User: The target is a 4,5-dioxygenase from Pseudomonadota: MTSSDIATITGWHAHVYFDASSRDAAWAFRETIERRFGASVQLGRFHERLVGPHPTWSYQIAFEPTQFADVVPWLVLHHGALDVFLHPNTGDELRDHRDAAAWIGRSYTLNLDALTP
The starting minibinder is: QELAGQDPEAVARDLPIGRLMLAIGEPPDISDAHEAISDAIDAFEEETGRPYEELSPEEEAVVRYFKRKLIAR
Where do they meet?

Advisor: Mostly along the binder's third helix. At one end, binder I30 and S31 hydrogen-bond to target E93. The middle faces target H47, V51 and G52, and acidic side chains farther along pair with target R45 and R49. The structures, and each mutation's effect on binding, are computed rather than measured.

User: What does S38V do as a first step?

Advisor: Binder S38, in mid-helix, hydrogen-bonds to target H47 and touches V51. Predicted binding is improved. Valine rests against target H47, R49 and V51, so broader packing probably outweighs the lost bond. This becomes the running best.

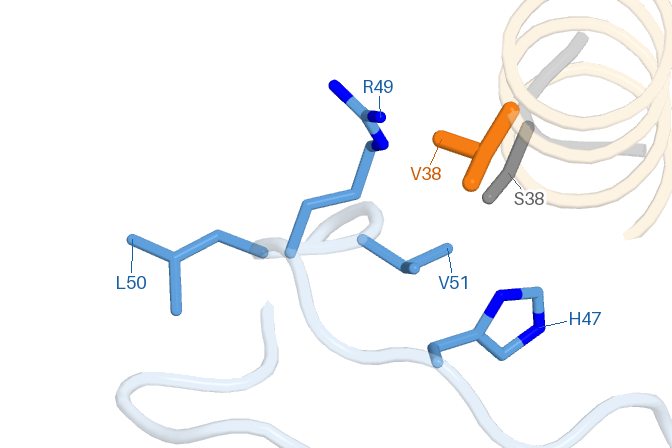
S38V beside target H47, R49 and V51, with the old side chain gray, the new one orange and target residues blue. These views use one predicted model apiece and draw its polar contacts as dashes; only those that persist from model to model count as bonds in the text.

User: What about Y52T with A72M?

Advisor: These binder loop residues only graze the target, Y52 at R49 and A72 at P117. The pair is predicted to weaken binding greatly. No reliable bound arrangement emerges, and such light contacts do not explain why.

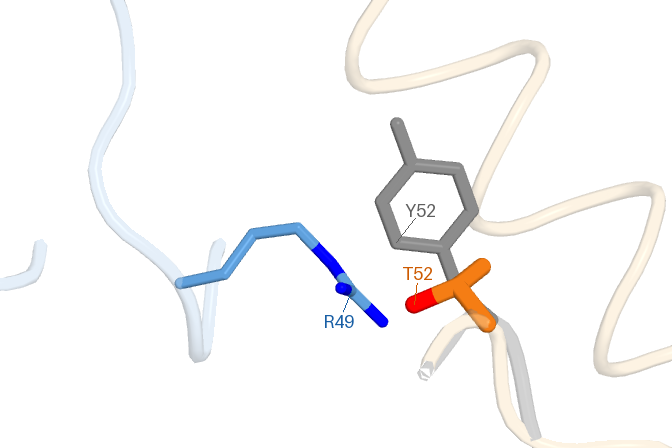
Y52T near target R49, overlaid on the earlier pose.

User: And D29R with E35Q?

Advisor: Binder D29, in a loop, lies against the like-charged target E93, while helical E35 hydrogen-bonds to target H47 and touches V51. Predicted binding is sharply reduced. The binder cannot be placed with confidence, and either mutation could be responsible.

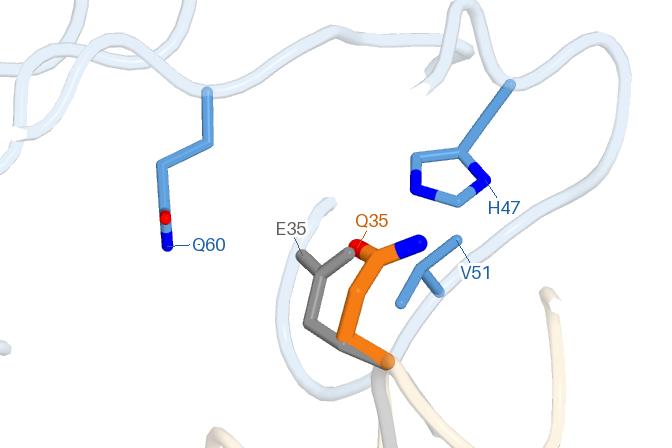
E35Q near target H47, V51 and Q60, overlaid on the earlier pose.

User: What does E35Q do alone?

Advisor: It changes the same partner of target H47 and V51, and is predicted to impair binding severely. No dependable complex results, so this mutation suffices without D29R. Glutamine is similar in size but neutral, suggesting that the carboxylate matters.

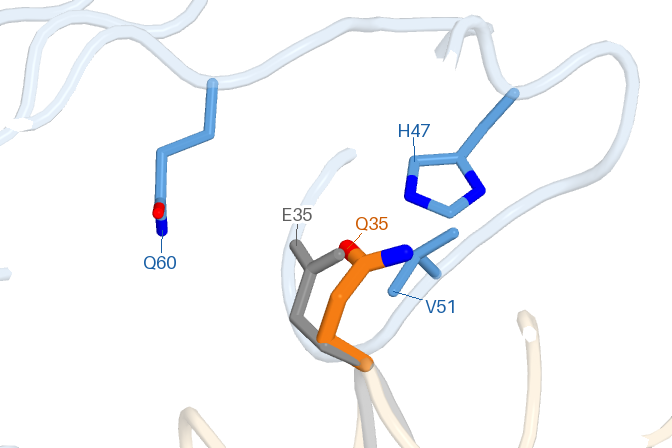
E35Q alone on the earlier pose, with target H47, V51 and Q60.

User: How does I41R fare?

Advisor: Binder I41 leans from the helix onto target R49. The mutation is predicted to destabilize the complex greatly. Its geometry is uncertain, but one arginine plausibly repels the other.

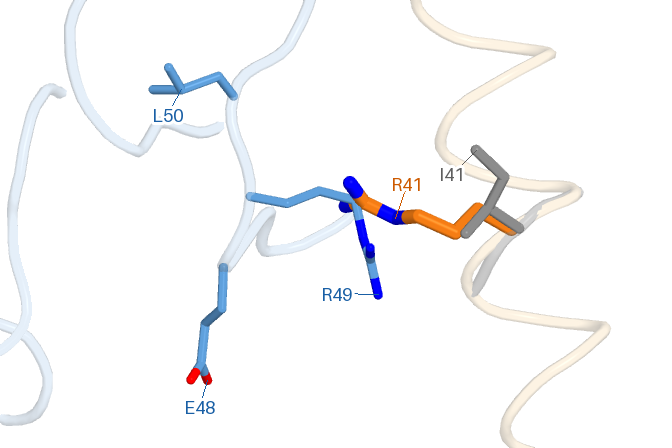
I41R on the earlier pose, beside target E48, R49 and L50.

User: Suppose the step combines D42Y and A72M.

Advisor: Binder D42, on the helix, forms a salt bridge with target R49, and A72 brushes target P117. Predicted binding is much reduced, with no trustworthy placement. Losing the charge pair is a likely cause, though neither mutation is isolated.

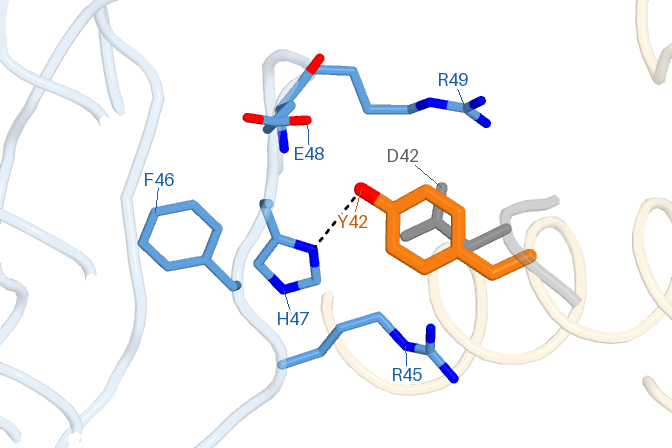
D42Y with target R45, H47 and R49.

User: And D42E?

Advisor: This lengthens the acid that pairs with target R49. It is predicted to strengthen binding greatly. Binder E42 keeps the salt bridge, hydrogen-bonds to target H47 and lies against both H47 and R45. The extra methylene seems to let it engage more of this loop. The running best now carries S38V and D42E.

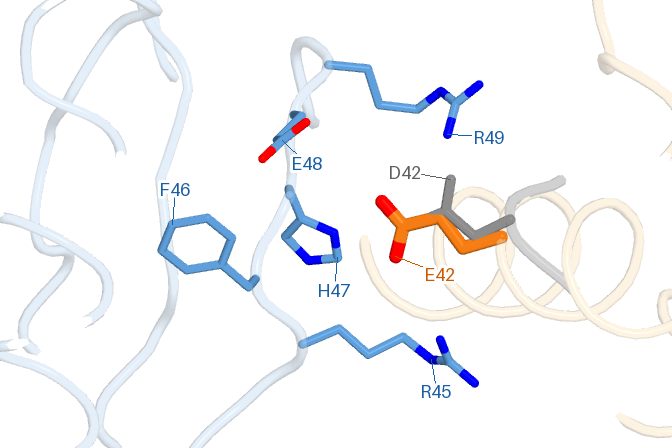
D42E with target R45, H47 and R49.

User: How does E35Q behave on that background?

Advisor: Binder E35 still bonds to target H47 and touches V51. Once more, predicted binding is greatly reduced, and no clear binding mode appears. The bond from binder E42 to the same histidine apparently cannot stand in for E35.

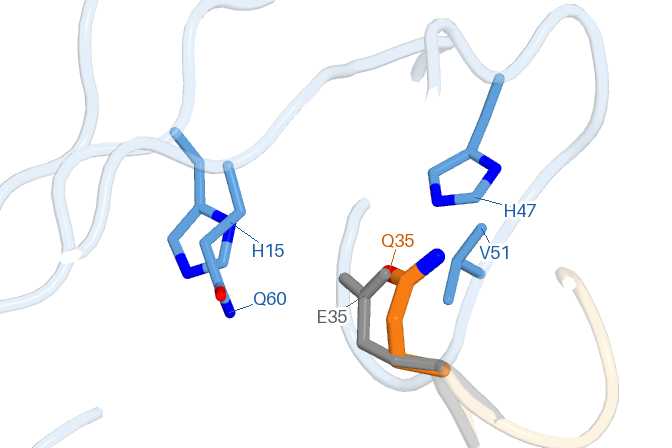
E35Q on the earlier pose, among target H15, H47, V51 and Q60.

User: What about E53I?

Advisor: Binder E53 reaches from a loop to form a salt bridge with target R49. Isoleucine is predicted to weaken binding severely. The arrangement is unresolved, but removing negative charge near the arginine may be the cost.

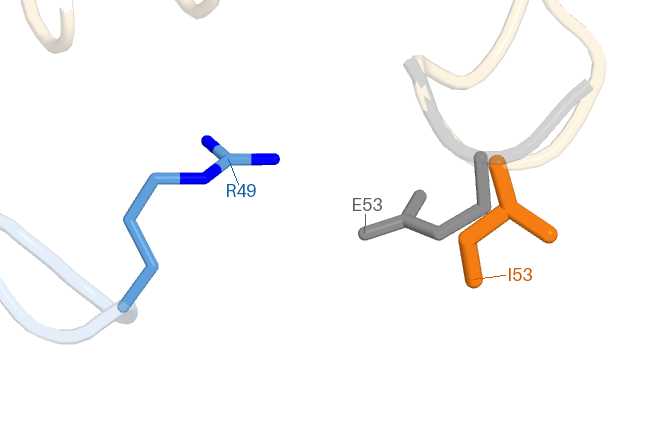
E53I and target R49, overlaid on the earlier pose.

User: And D39Y together with E45T?

Advisor: On the binder helix, D39 touches target R45, and E45 makes a salt bridge with target R49. Together the mutations are predicted to impair binding greatly, leaving no credible docking. Both remove acids facing arginines, though their shares of the effect cannot be separated.

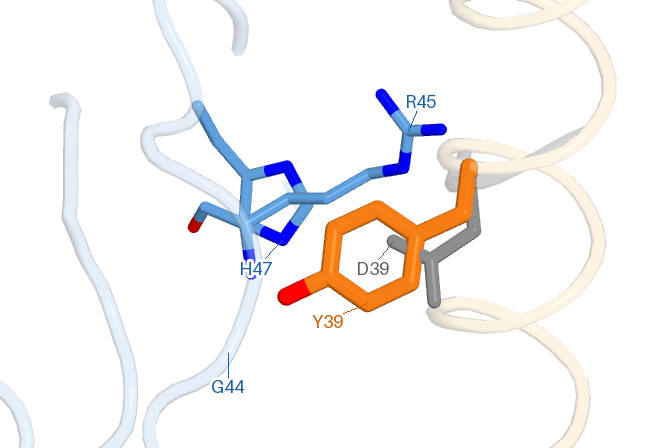
D39Y on the earlier pose, near target G44, R45 and H47.

User: What if the step is just E45I?

Advisor: This also replaces binder E45, the partner of target R49. Predicted binding is strongly reduced. There is no reliable structure to inspect, but the result fits a need for an acid here even with binder D39 intact.

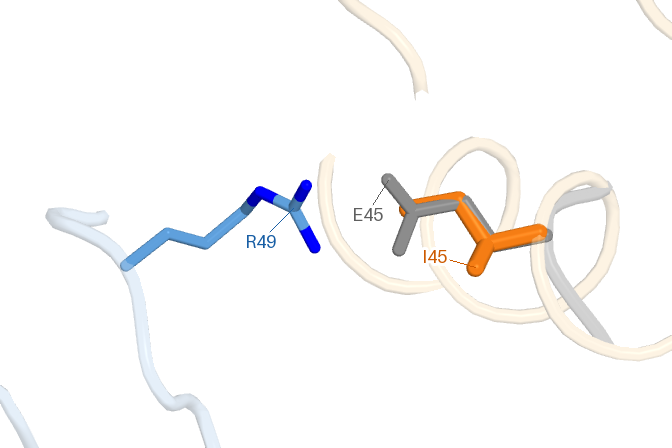
E45I and target R49, overlaid on the earlier pose.

User: How about D29Y with E35R?

Advisor: Binder D29 sits against target E93, and E35 contacts target H47 and V51. The combination is predicted to destabilize the complex severely, and the binder's position becomes uncertain. Given E35Q, charge reversal at 35 is a reasonable suspect, although the tyrosine may contribute.

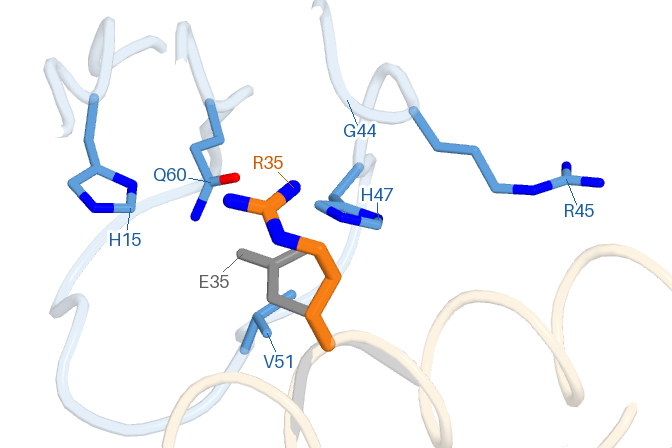
E35R on the earlier pose, with target H15, R45, H47, V51 and Q60.

User: And D29T with V38A?

Advisor: Binder D29 has that like-charge contact with target E93, while V38 touches target H47, R49 and V51. This pair is predicted to improve binding. T29 still meets target E93, A38 touches only V51, and binder E35 loses its V51 contact. Relief of repulsion may outweigh the lost packing, but neither mutation can be credited alone. The running best now carries D29T, A38 and D42E.

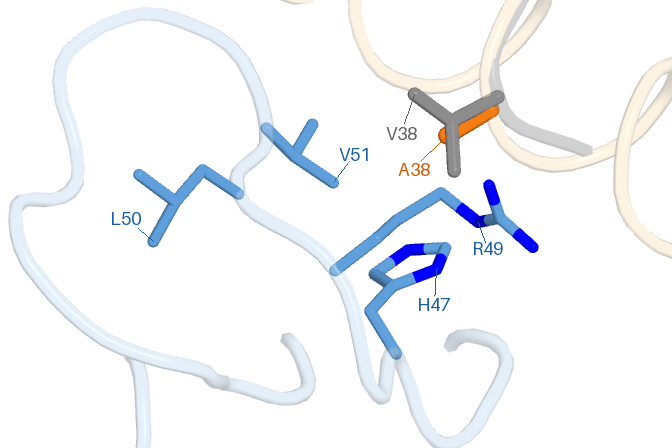
V38A with target H47, R49 and V51.

User: What does S31R do?

Advisor: Binder S31, near the start of the helix, hydrogen-bonds to target E93 through both backbone and side chain. Predicted binding is greatly reduced, with no convincing fit. Although arginine could attract glutamate, it is probably too bulky for this close approach.

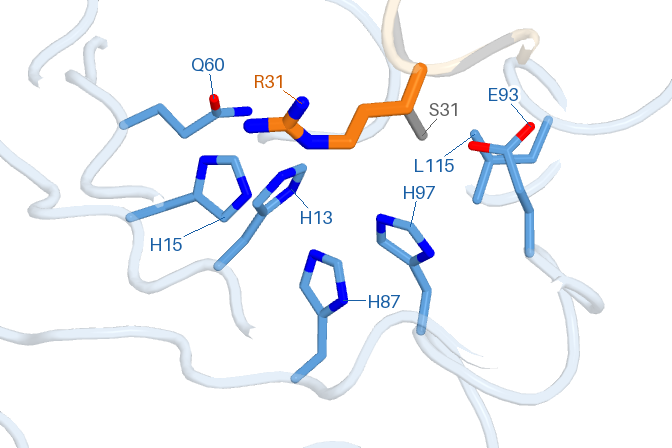
S31R on the earlier pose, near target H87, E93, H97 and L115.

User: What about E42Q?

Advisor: Binder E42 lies against target R45, H47 and R49, with a hydrogen bond to H47 and a salt bridge to R49. The amide is predicted to weaken binding greatly. Q42 keeps the R45 contact and bonds to the backbone of target F46, but leaves H47 and R49. Binder I41 and E53 regain contact with R49, apparently too little to make up for the missing charge.

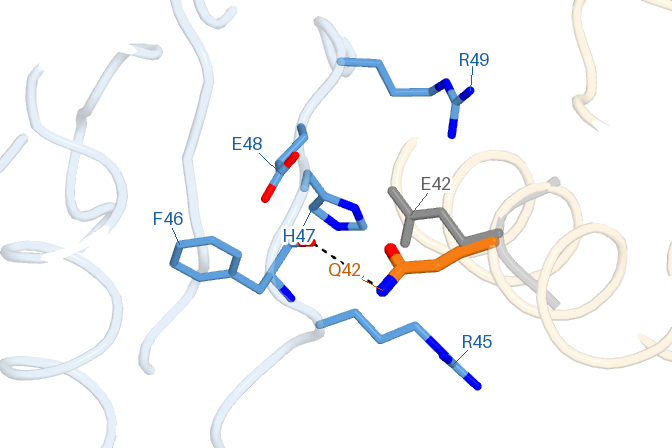
E42Q with target R45, F46, H47 and R49.

User: And E42D?

Advisor: This shortens the same side chain spanning target R45, H47 and R49. Predicted binding is reduced, though less than with glutamine. D42 retains the hydrogen bond, salt bridge and R45 contact but no longer packs against R49, which binder I41 now touches. Charge seems to matter most, with length refining the fit.

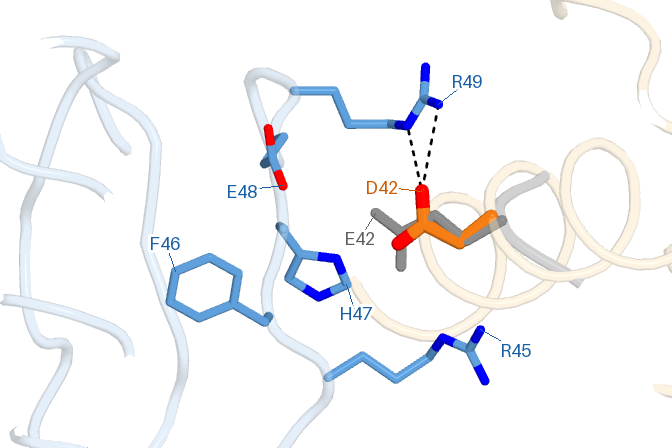
E42D with target R45, H47 and R49.

User: How does H34K fare?

Advisor: Binder H34, on the helix, rests on target G52 and hydrogen-bonds to the backbone of target A114. Lysine is predicted to impair binding severely. No dependable placement is found, perhaps because a flexible chain cannot reproduce the ring's flat packing and directed bond.

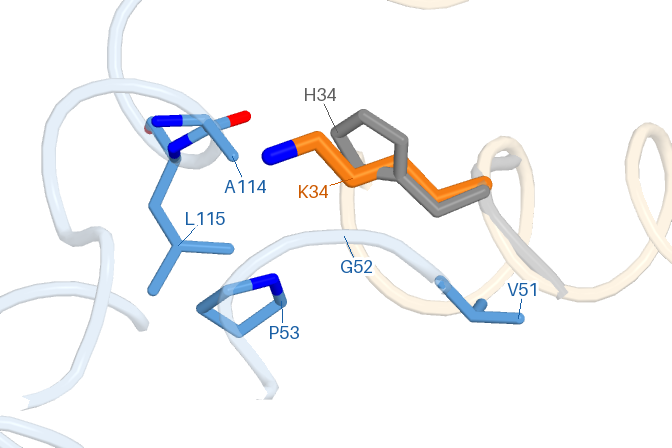
H34K on the earlier pose, beside target G52, A114 and L115.

User: And E35L?

Advisor: In the running best, binder E35 hydrogen-bonds to target H47. Predicted binding is much reduced. Leucine touches target V51, but neither it nor binder E42 bonds to H47. New hydrogen bonds from binder D39 to target H47 and binder T29 to target E93 do not appear to compensate, again pointing to the carboxylate at 35.

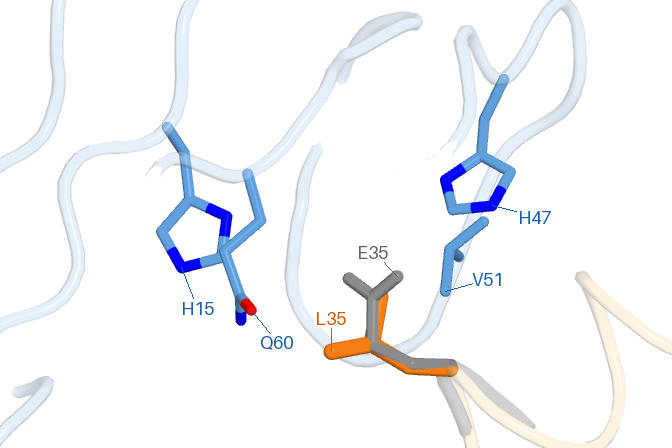
E35L with target H15, H47, V51 and Q60.

User: Which design ranks best overall?

Advisor: The one with D29T, S38A and D42E, whose predicted binding is greatly improved over the start: QELAGQDPEAVARDLPIGRLMLAIGEPPTISDAHEAIADAIEAFEEETGRPYEELSPEEEAVVRYFKRKLIAR

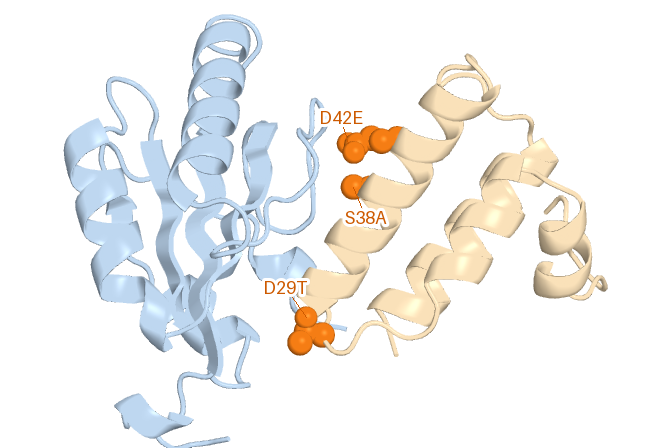
The final complex, with the target pale blue, the binder pale orange and side chains that differ from the start as orange spheres.

User: What does this target want from a binder?

Advisor: The predictions favor an acidic helix face against target R45, H47 and R49. That means glutamate at binder 35 for H47, at 42 for H47 and R49, and at 45 for R49, with binder D39 and E46 beside target R45. They also favor keeping binder I41 and E53, although neither contacts the target in the final model.

Near target E93, they favor a small hydrogen-bonding serine at binder 31, with I30 lying against target L115 and P117 and H34 spanning target G52 and A114. Neutral threonine at binder 29 and small, nonpolar alanine at 38 are favored as a pair. They argue against removing the acids at binder 35, 42, 45 or 53, and against long, positively charged side chains at 31, 34 or 41.